Biochemist: The target is the YjbR protein from Actinomycetes.

Target sequence: MPSFADVAALALELPGTEEGVRYGHRTWQVGGKVYAWERPFSKADIKRFGSTAPPSGPVLAVSVADLGEKEAVLAAGDDAFFTIPHFDGYAAVLVELDRVGTDALREALEEAWACVAPAEAVAAHLRTHRASGGGGASA

Starting binder: MSEELIKEIKKLADYLYEKYKDNPELATDAKKLLKLFKKGDQKKLRKIMRKFPRSDRLEILMLYIKKRDEAKQ

Predicted starting complex, target first:
């Protein structure tokens, strides 16, 4: 099961990612924009679960491109991905690290990073995954 | 959506169709991309996107992010 050390390792593989701390919680950002962060539940969050037990393990927040993408992620059927009322109208989803597979976590971090990274950084990262040099000057 | 973004989506769709010609499901899904971008059917777009290999998924995501950024202006 992934830990926040695994989150950090995966995030730091993404170009330009820097780790930070905000209010005692780790963040991962690129170009000054946070795309993933530790997100334990507040007392208000726990209260809003009512009689339903909240997730007890470590929780990560990751950015998504917009609310349409958020809805699509939540509808995809992976129980590790969820939201809470505090996140209503906010373009991010929550991840239960005890439930998420490593491949799904890596993909979620990469997608979150792509949402905020400069376009040229995303293009360079994509070139690396193709394992081929770009035809750049053809412009 | 701008005319330039529409052209980019068409180019990617044609590229994916030719690349995956021998895979009928992926080839058919590639042909749907422009329509799905225009309709804004994000659930179906994401479902199709995830069937492609990782680098192709990132290409589709990058165009979706461009669409989002144009809509903010």
């Amino acid at each position: 099961m992934p830990s926040f050390a695994d989150v950090a390792a995966l995030a730091l593989e993404l170009p330009g990612t820097e780790e930070g701390v905000r209010y005692g919680h780790r963040t991962w950002q690129v170009g000054g924009k946070v795309y993933a962060w530790e997100r334990p539940f507040s007392k208000a969050d726990i209260k809003r679960f009512g009689s339903t037990a909240p997730p007890s393990g470590p929780v990560l927040a990751v950015s998504v491109a917009d609310l349409g993408e958020k809805e699509a992620v939540l509808a995809a059927g992976d129980d590790a991905f969820f939201t809470i009322p505090h996140f209503d109208g906010y373009a991010a989803v929550l991840v239960e690290l005890d439930r998420v597979g490593t491949d799904a976590l890596r993909e979620a971090l990469e997608e979150a990073w792509a949402c905020v990274a400069p376009a040229e950084a995303v293009a360079a990262h994509l070139r690396t995954h193709r394992a081929s040099g770009g035809g750049g000057a053809s412009a | 959506m701008s005319e330039e973004l529409i052209k980019e989506i068409k180019k990617l769709a044609d590229y994916l169709y030719e690349k995956y010609k021998d895979n009928p499901e992926l080839a058919t899904d590639a042909k749907k991309l422009l329509k799905l971008f225009k309709k804004g059917d994000q659930k179906k777009l994401r479902k199709i996107m995830r069937k492609f290999p990782r680098s192709d998924r990132l290409e589709i995501l990058m165009l979706y992010i461009k669409k989002r950024d144009e809509a903010k202006q």

Structural biologist: All structures and binding outcomes here are computed, not measured.

Biochemist: The binder's Pro53 sits in a loop, with no lasting hold on the target. Is predicted binding worse after mutating proline 53 to serine?

Structural biologist: No, it is about the same, so the starting binder remains the parent sequence, which only an improvement replaces. Serine doesn't engage the target either.

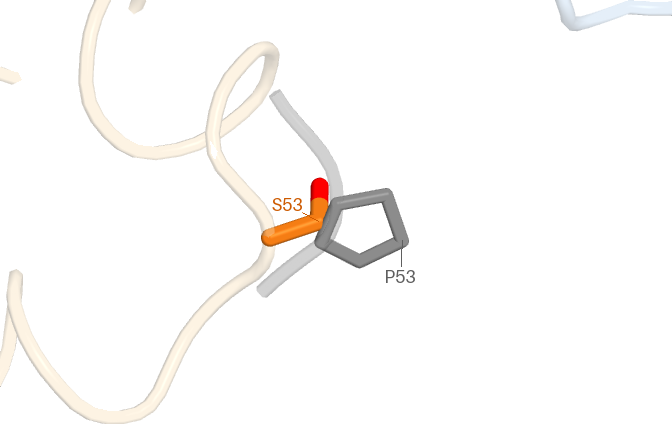
Proline 53 to serine, with the old side chain gray and the new one orange; target residues, blue in other close-ups, are too distant to appear. Each close-up shows one of several predicted models, with close polar atoms joined by dashes; the text goes by what most predictions agree on, which may be fewer bonds.

Biochemist: In the binder's fourth helix, Leu58 rests against the target's Glu110 and Leu126. What is your estimate for leucine 58 to proline?

Structural biologist: It weakens binding, by this estimate, and the variant cannot be placed reliably. Proline lacks a backbone hydrogen-bond donor, so it probably distorts the helix besides removing leucine's packing.

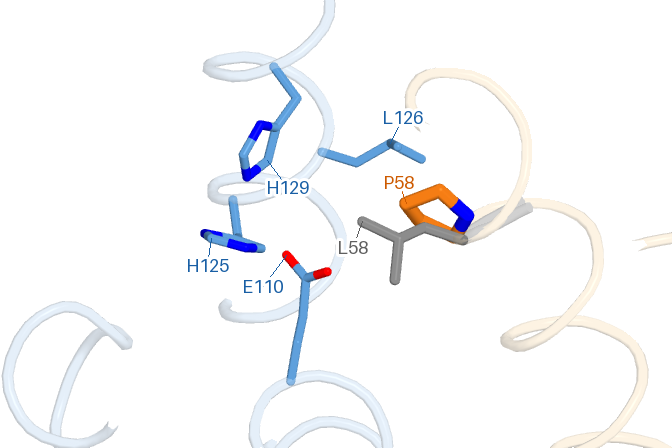
Leucine 58 to proline, overlaid on the parent's pose, with target Glu110, His125, Leu126 and His129.

Biochemist: Gln42, in the binder's third helix, touches target Gly68 and hydrogen-bonds to Glu69. Does glutamine 42 to glutamate hurt or help?

Structural biologist: It is predicted to hurt, leaving the binding arrangement uncertain. A negative charge beside the target's Glu69 and Asp66 is probably repelled.

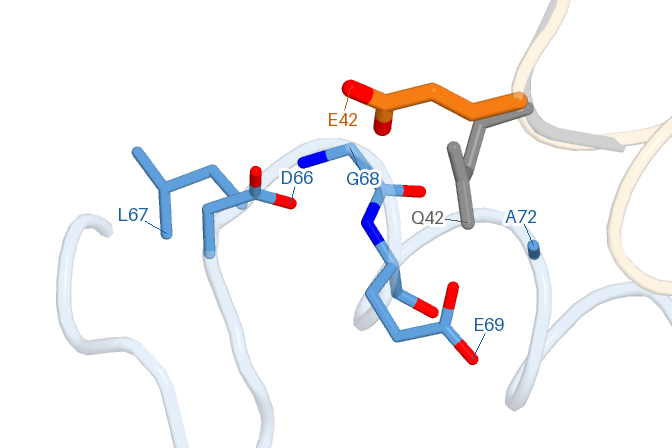
Glutamine 42 to glutamate, overlaid on the parent's pose, near target Asp66, Gly68 and Glu69.

Biochemist: The binder's neighboring Lys43 forms a salt bridge with target Glu71 and touches Ala72 and Ala75. Would lysine 43 to arginine give me a better binder?

Structural biologist: No, an equivalent one is expected. Arginine keeps the charge, the bridge and the alanine contacts.

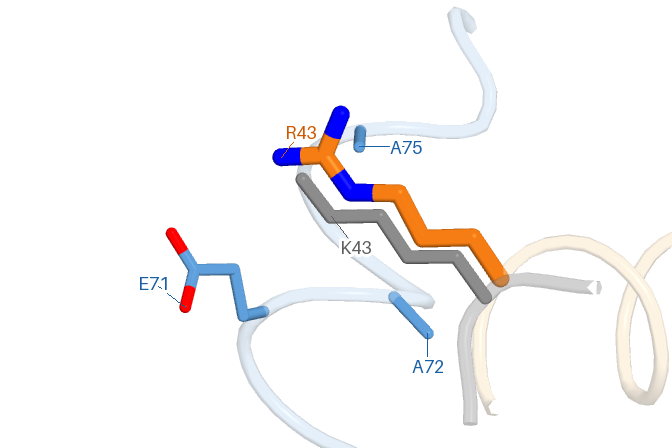
Lysine 43 to arginine, with target Glu71, Ala72 and Ala75.

Biochemist: Binder Met49, in the third helix, grazes target Glu111, while Glu59, in the fourth, touches Leu126 and pairs with Arg130. Is binding worse with methionine 49 to phenylalanine plus glutamate 59 to arginine?

Structural biologist: No, it is modelled as about the same. Phe49 only skims target Glu69 and Glu111, and Arg59 faces the like charge of Arg130. The salt bridge seems dispensable here, although the mutations could offset each other.

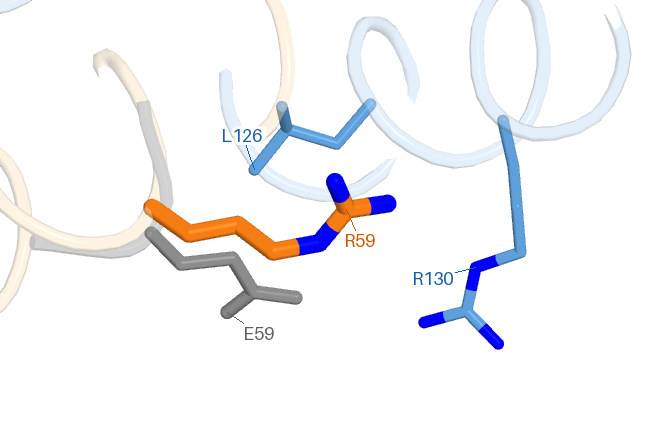
Glutamate 59 to arginine, with target Leu126 and Arg130.

Biochemist: Farther along the binder's fourth helix, Ile65 lies against target Ala114. What do you estimate for isoleucine 65 to asparagine together with glutamate 59 to lysine?

Structural biologist: Weaker predicted binding, with no dependable placement. Since the previous variant tolerates a positive charge at 59, I suspect the polar asparagine in a hydrophobic contact, but neither mutation is isolated.

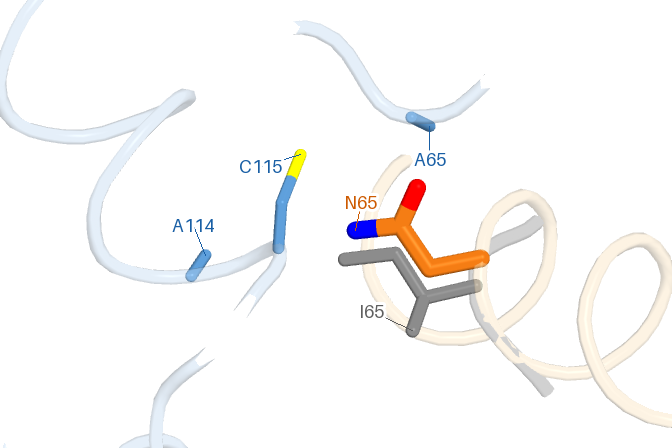
Isoleucine 65 to asparagine, overlaid on the parent's pose, with target Ala65, Ala114 and Cys115.

Biochemist: Arg57, early in that binder helix, makes a salt bridge to target Glu107. Does arginine 57 to isoleucine hurt or help?

Structural biologist: It hurts in the prediction, and the docking becomes uncertain. Isoleucine cannot pair with a carboxylate, which likely matters on such an acidic surface.

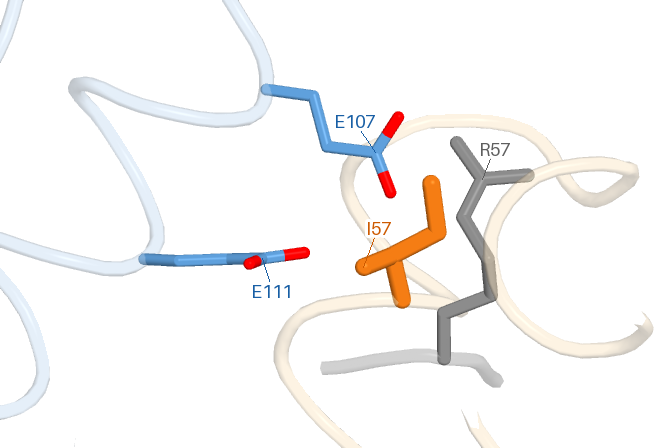
Arginine 57 to isoleucine, with target Glu107 and Glu111.

Biochemist: Back to binder Lys43, paired with target Glu71. Would ordering lysine 43 to phenylalanine get me a better binder?

Structural biologist: No, a comparable one by prediction. The ring lies against target Glu71, Ala72 and Ala75 without a salt bridge, so packing apparently suffices here.

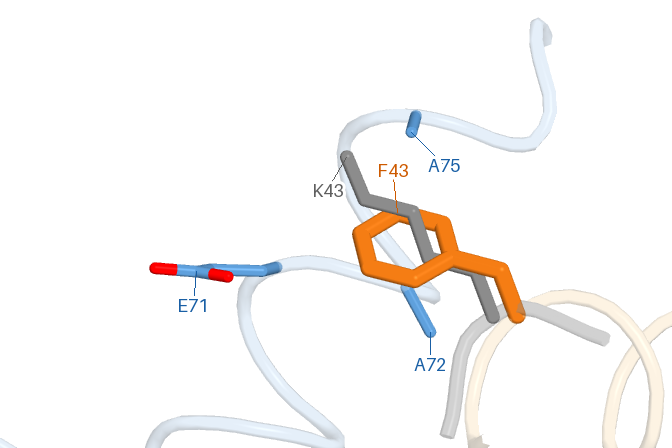
Lysine 43 to phenylalanine, with target Glu71, Ala72 and Ala75.

Biochemist: Arg46, in the binder's third helix, bridges target Glu69 and Glu111 and touches Ala72 and Val73. Is binding worse after arginine 46 to lysine?

Structural biologist: Yes, it is predicted to be worse, with no trustworthy arrangement. Charge alone seems insufficient: arginine's longer reach and broad guanidinium group probably let it engage both glutamates.

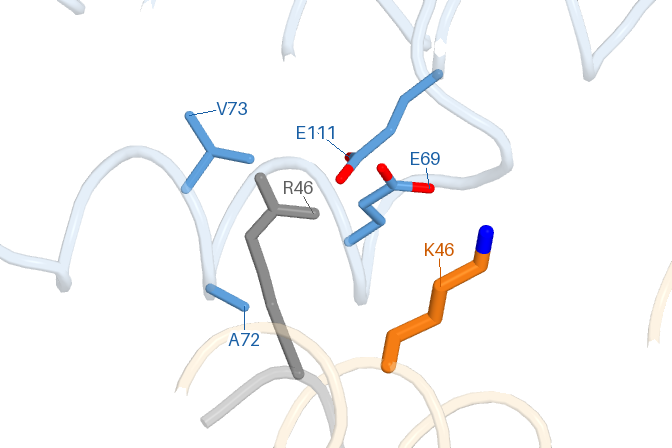
Arginine 46 to lysine, with target Glu69, Ala72, Val73 and Glu111.

Biochemist: Met62, in the binder's fourth helix, contacts target Val122. Does methionine 62 to tyrosine strengthen, weaken or preserve binding?

Structural biologist: It strengthens it, by this estimate, and this variant becomes the parent sequence. Tyrosine reaches target Leu126 as well as Val122, so its ring plausibly covers this hydrophobic patch better.

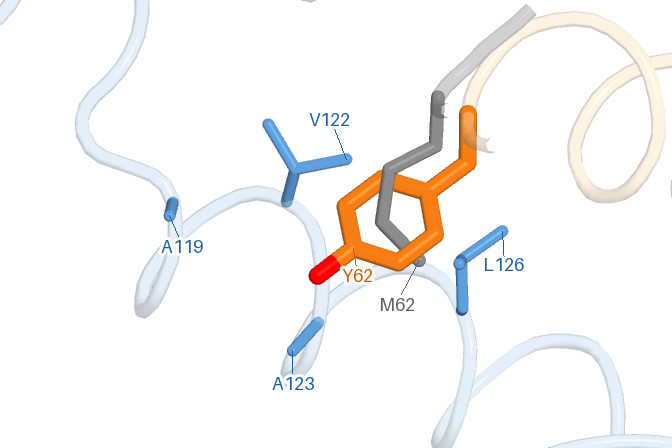
Methionine 62 to tyrosine, with target Ala119, Val122, Ala123 and Leu126.

Biochemist: In this parent, binder Gln42 touches just target Gly68. Does glutamine 42 to proline hurt or help?

Structural biologist: Neither, in the prediction. Proline keeps that contact, and binder Ile65 gains one with target Cys115. This suggests that glutamate's problem here is its charge, more than the loss of glutamine.

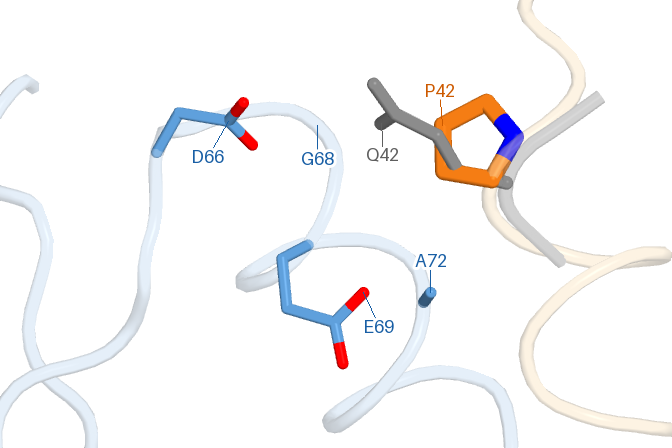
Glutamine 42 to proline, with target Asp66, Gly68, Glu69 and Ala72.

Biochemist: Binder Lys43 now lies against target Glu71, Ala72 and Ala75. The binder's loop residue Arg54 pairs with Glu110 and hydrogen-bonds to His129. Would lysine 43 to glutamate plus arginine 54 to tryptophan give a better binder?

Structural biologist: No, a worse one is expected. Glu43 loses touch with the target, Trp54 lies against Glu107, Glu110 and His129, and the binder moves, costing Arg46 and Arg68 some contacts. Repulsion from target Glu71 or tryptophan's bulk could be responsible.

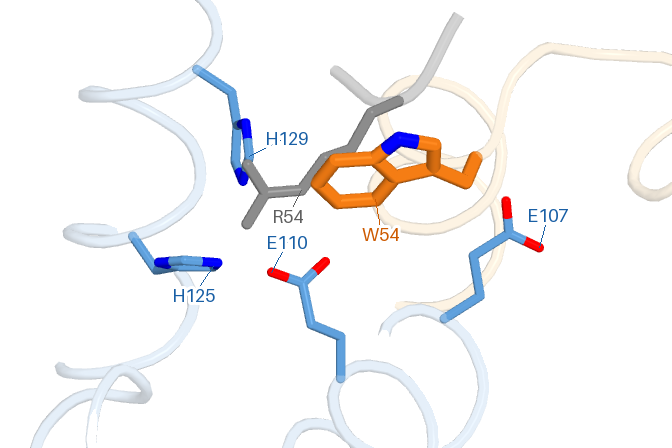
Arginine 54 to tryptophan, with target Glu107, Glu110, His125 and His129.

Biochemist: Arg68, late in the binder's fourth helix, hydrogen-bonds to the target backbone at Ala65 and Cys115. Is binding worse after arginine 68 to lysine?

Structural biologist: Yes, the prediction is worse and the placement unresolved. Lysine's single amino group probably cannot reproduce the guanidinium's spread of hydrogen bonds.

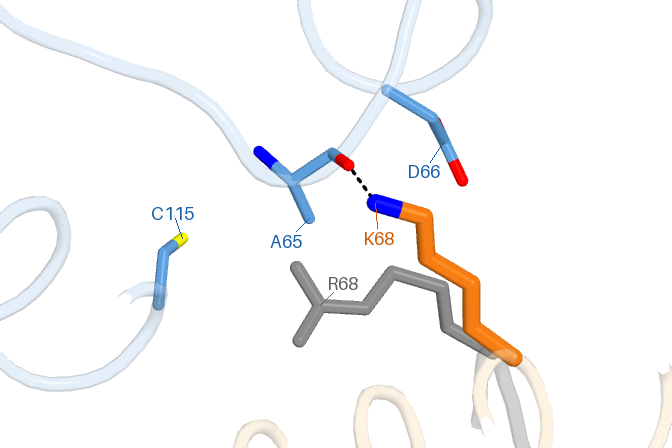
Arginine 68 to lysine, with target Ala65, Asp66 and Cys115.

Biochemist: Binder Arg54 still engages target Glu110 and His129. What is your estimate for arginine 54 to glycine?

Structural biologist: Much stronger binding, by this estimate, making this the new parent sequence. Glycine merely brushes target Glu107, but the binder resettles: Arg50 takes over the salt bridge to target Glu69 from Arg46, which now lies against Gly68 and Glu69. A small, flexible residue may permit a fit that arginine or tryptophan obstructs.

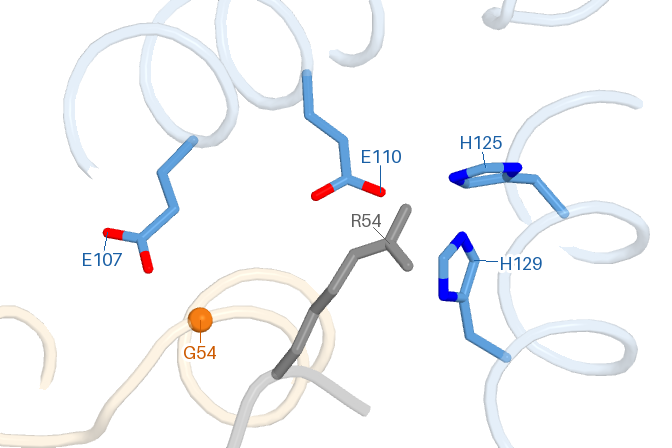
Arginine 54 to glycine, with target Glu107, Glu110, His125 and His129.

Biochemist: Binder Tyr62 now covers target Val122, Ala123 and Leu126. Does tyrosine 62 to alanine hurt or help?

Structural biologist: It hurts predicted binding badly. Alanine scarcely reaches Val122 and Leu126. With tyrosine also outdoing methionine, this patch appears to reward a large side chain.

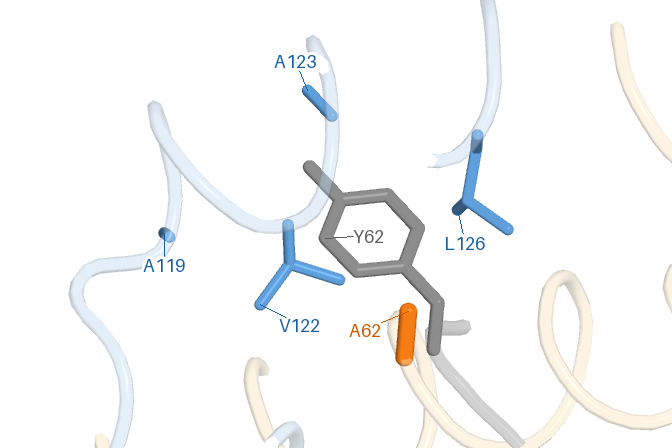
Tyrosine 62 to alanine, with target Ala119, Val122, Ala123 and Leu126.

Biochemist: On the same binder helix, Tyr64 hydrogen-bonds to target Asp66 and leans on Glu69. Would tyrosine 64 to methionine give a better binder?

Structural biologist: No, a much worse one is predicted. Methionine keeps no consistent contact, presumably because it offers neither the hydroxyl for Asp66 nor the rigid ring.

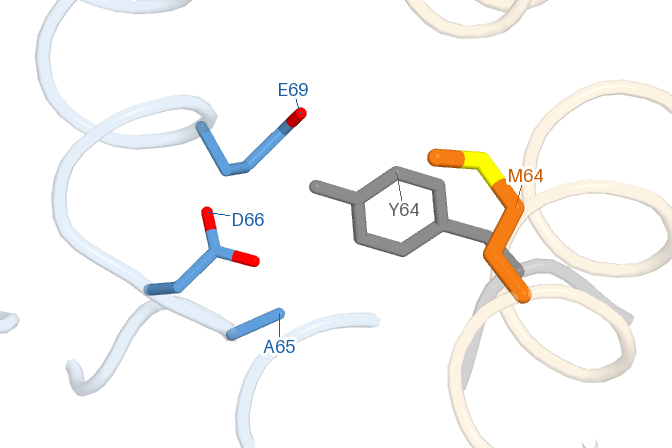
Tyrosine 64 to methionine, with target Ala65, Asp66 and Glu69.

Biochemist: Binder Leu58 now touches target Glu110, Glu111 and Leu126, while Glu59 touches Leu126 and pairs with Arg130. Is binding worse with leucine 58 to alanine plus glutamate 59 to glutamine?

Structural biologist: Yes, far worse in the prediction, with no credible docking. Lost leucine packing is the likelier cause, since alanine suits helices and an earlier variant tolerates losing Glu59, but the pair isn't separated.

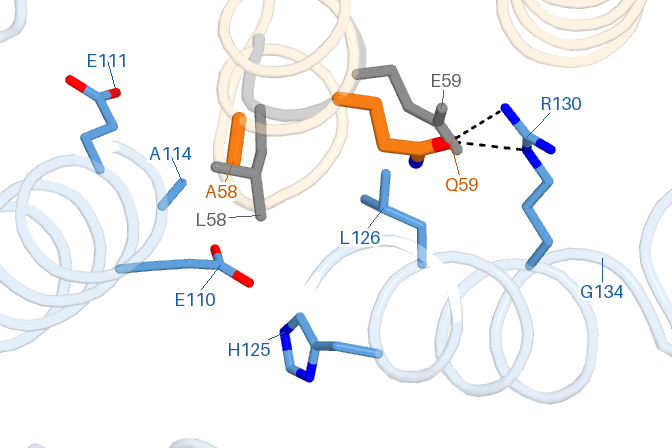
Leucine 58 to alanine and glutamate 59 to glutamine, with target Glu110, Glu111, Leu126 and Arg130.

Biochemist: Binder Met49 now rests on target Glu69, while Lys67, in the fourth helix, has no regular partner on the target. What do you estimate for methionine 49 to lysine with lysine 67 to alanine?

Structural biologist: Much weaker binding, by this estimate. Ala67 stays clear of the target. Lys49 forms salt bridges with Glu69 and Glu111, but binder Arg50 loses its bridges to those same residues. Competition may be the cause, though I cannot exclude an effect of Ala67.

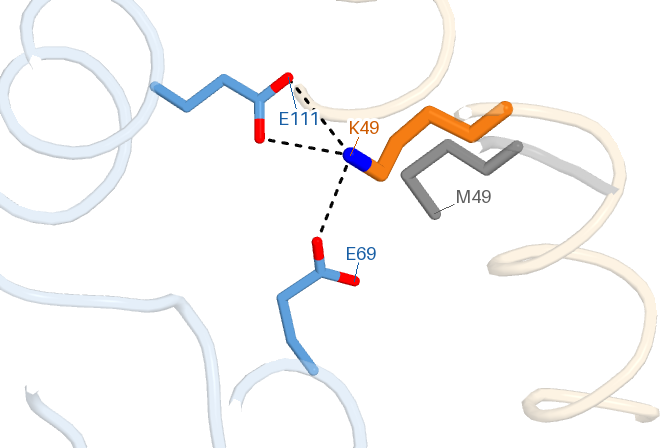
Methionine 49 to lysine, with target Glu69 and Glu111.

Biochemist: Tyr15, in the binder's first helix, skims the target's glycine-rich tail, and the loop's Pro53 remains unengaged. Does tyrosine 15 to leucine plus proline 53 to serine hurt or help?

Structural biologist: It helps predicted binding, and both mutations are kept. Leu15 makes no lasting contact, and Ser53 grazes target Glu107. The binder's Gly54 gains a backbone hydrogen bond to Glu107, and Ser55 meets His129. A more pliable loop could explain this, but serine alone is neutral in the starting binder, so neither mutation can claim the credit.

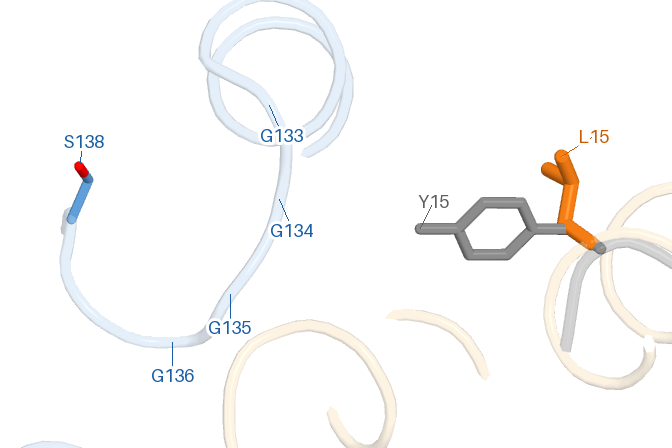
Tyrosine 15 to leucine, with target Gly133, Gly134, Gly135, Gly136 and Ser138.

Biochemist: Which design is best overall?

Structural biologist: That last variant, carrying Leu15, Ser53, Gly54 and Tyr62. It is predicted to bind far better than the starting binder, with a confidently modelled interface.

Final binder: MSEELIKEIKKLADLLYEKYKDNPELATDAKKLLKLFKKGDQKKLRKIMRKFSGSDRLEILYLYIKKRDEAKQ

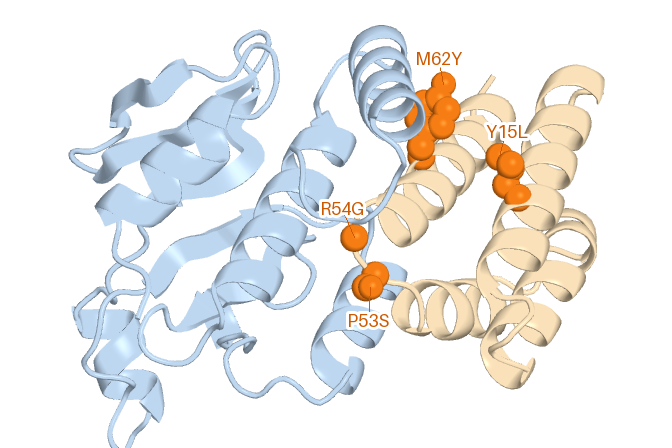
The final complex, with the target pale blue, the binder pale orange and side chains that differ from the start as orange spheres.

Biochemist: What does this target want from a binder?

Structural biologist: The predictions favor arginines facing its acidic surface: binder Arg46 at target Gly68 and Glu69, Arg50 at Glu69 and Glu111, and Arg57 at Glu107 and Glu111. Binder Arg68 and Tyr64 supply hydrogen bonds to the target's Ala65 backbone and Asp66, respectively.

They also favor substantial hydrophobic side chains along the binder's fourth helix: Leu58 against target Glu110, Glu111 and Leu126, Leu61 against Glu111, Tyr62 over Ala119, Val122 and Leu126, and Ile65 against Ala65 and Cys115. Glycine suits binder position 54, while 43 accepts arginine or phenylalanine.

They argue against glutamate at binder position 42, lysine at 46 or 68, isoleucine at 57, proline at 58 and replacing the tyrosine at 62 or 64 with something smaller. More tentatively, they disfavor shrinking Leu58, making position 65 polar or adding a lysine that competes with Arg50.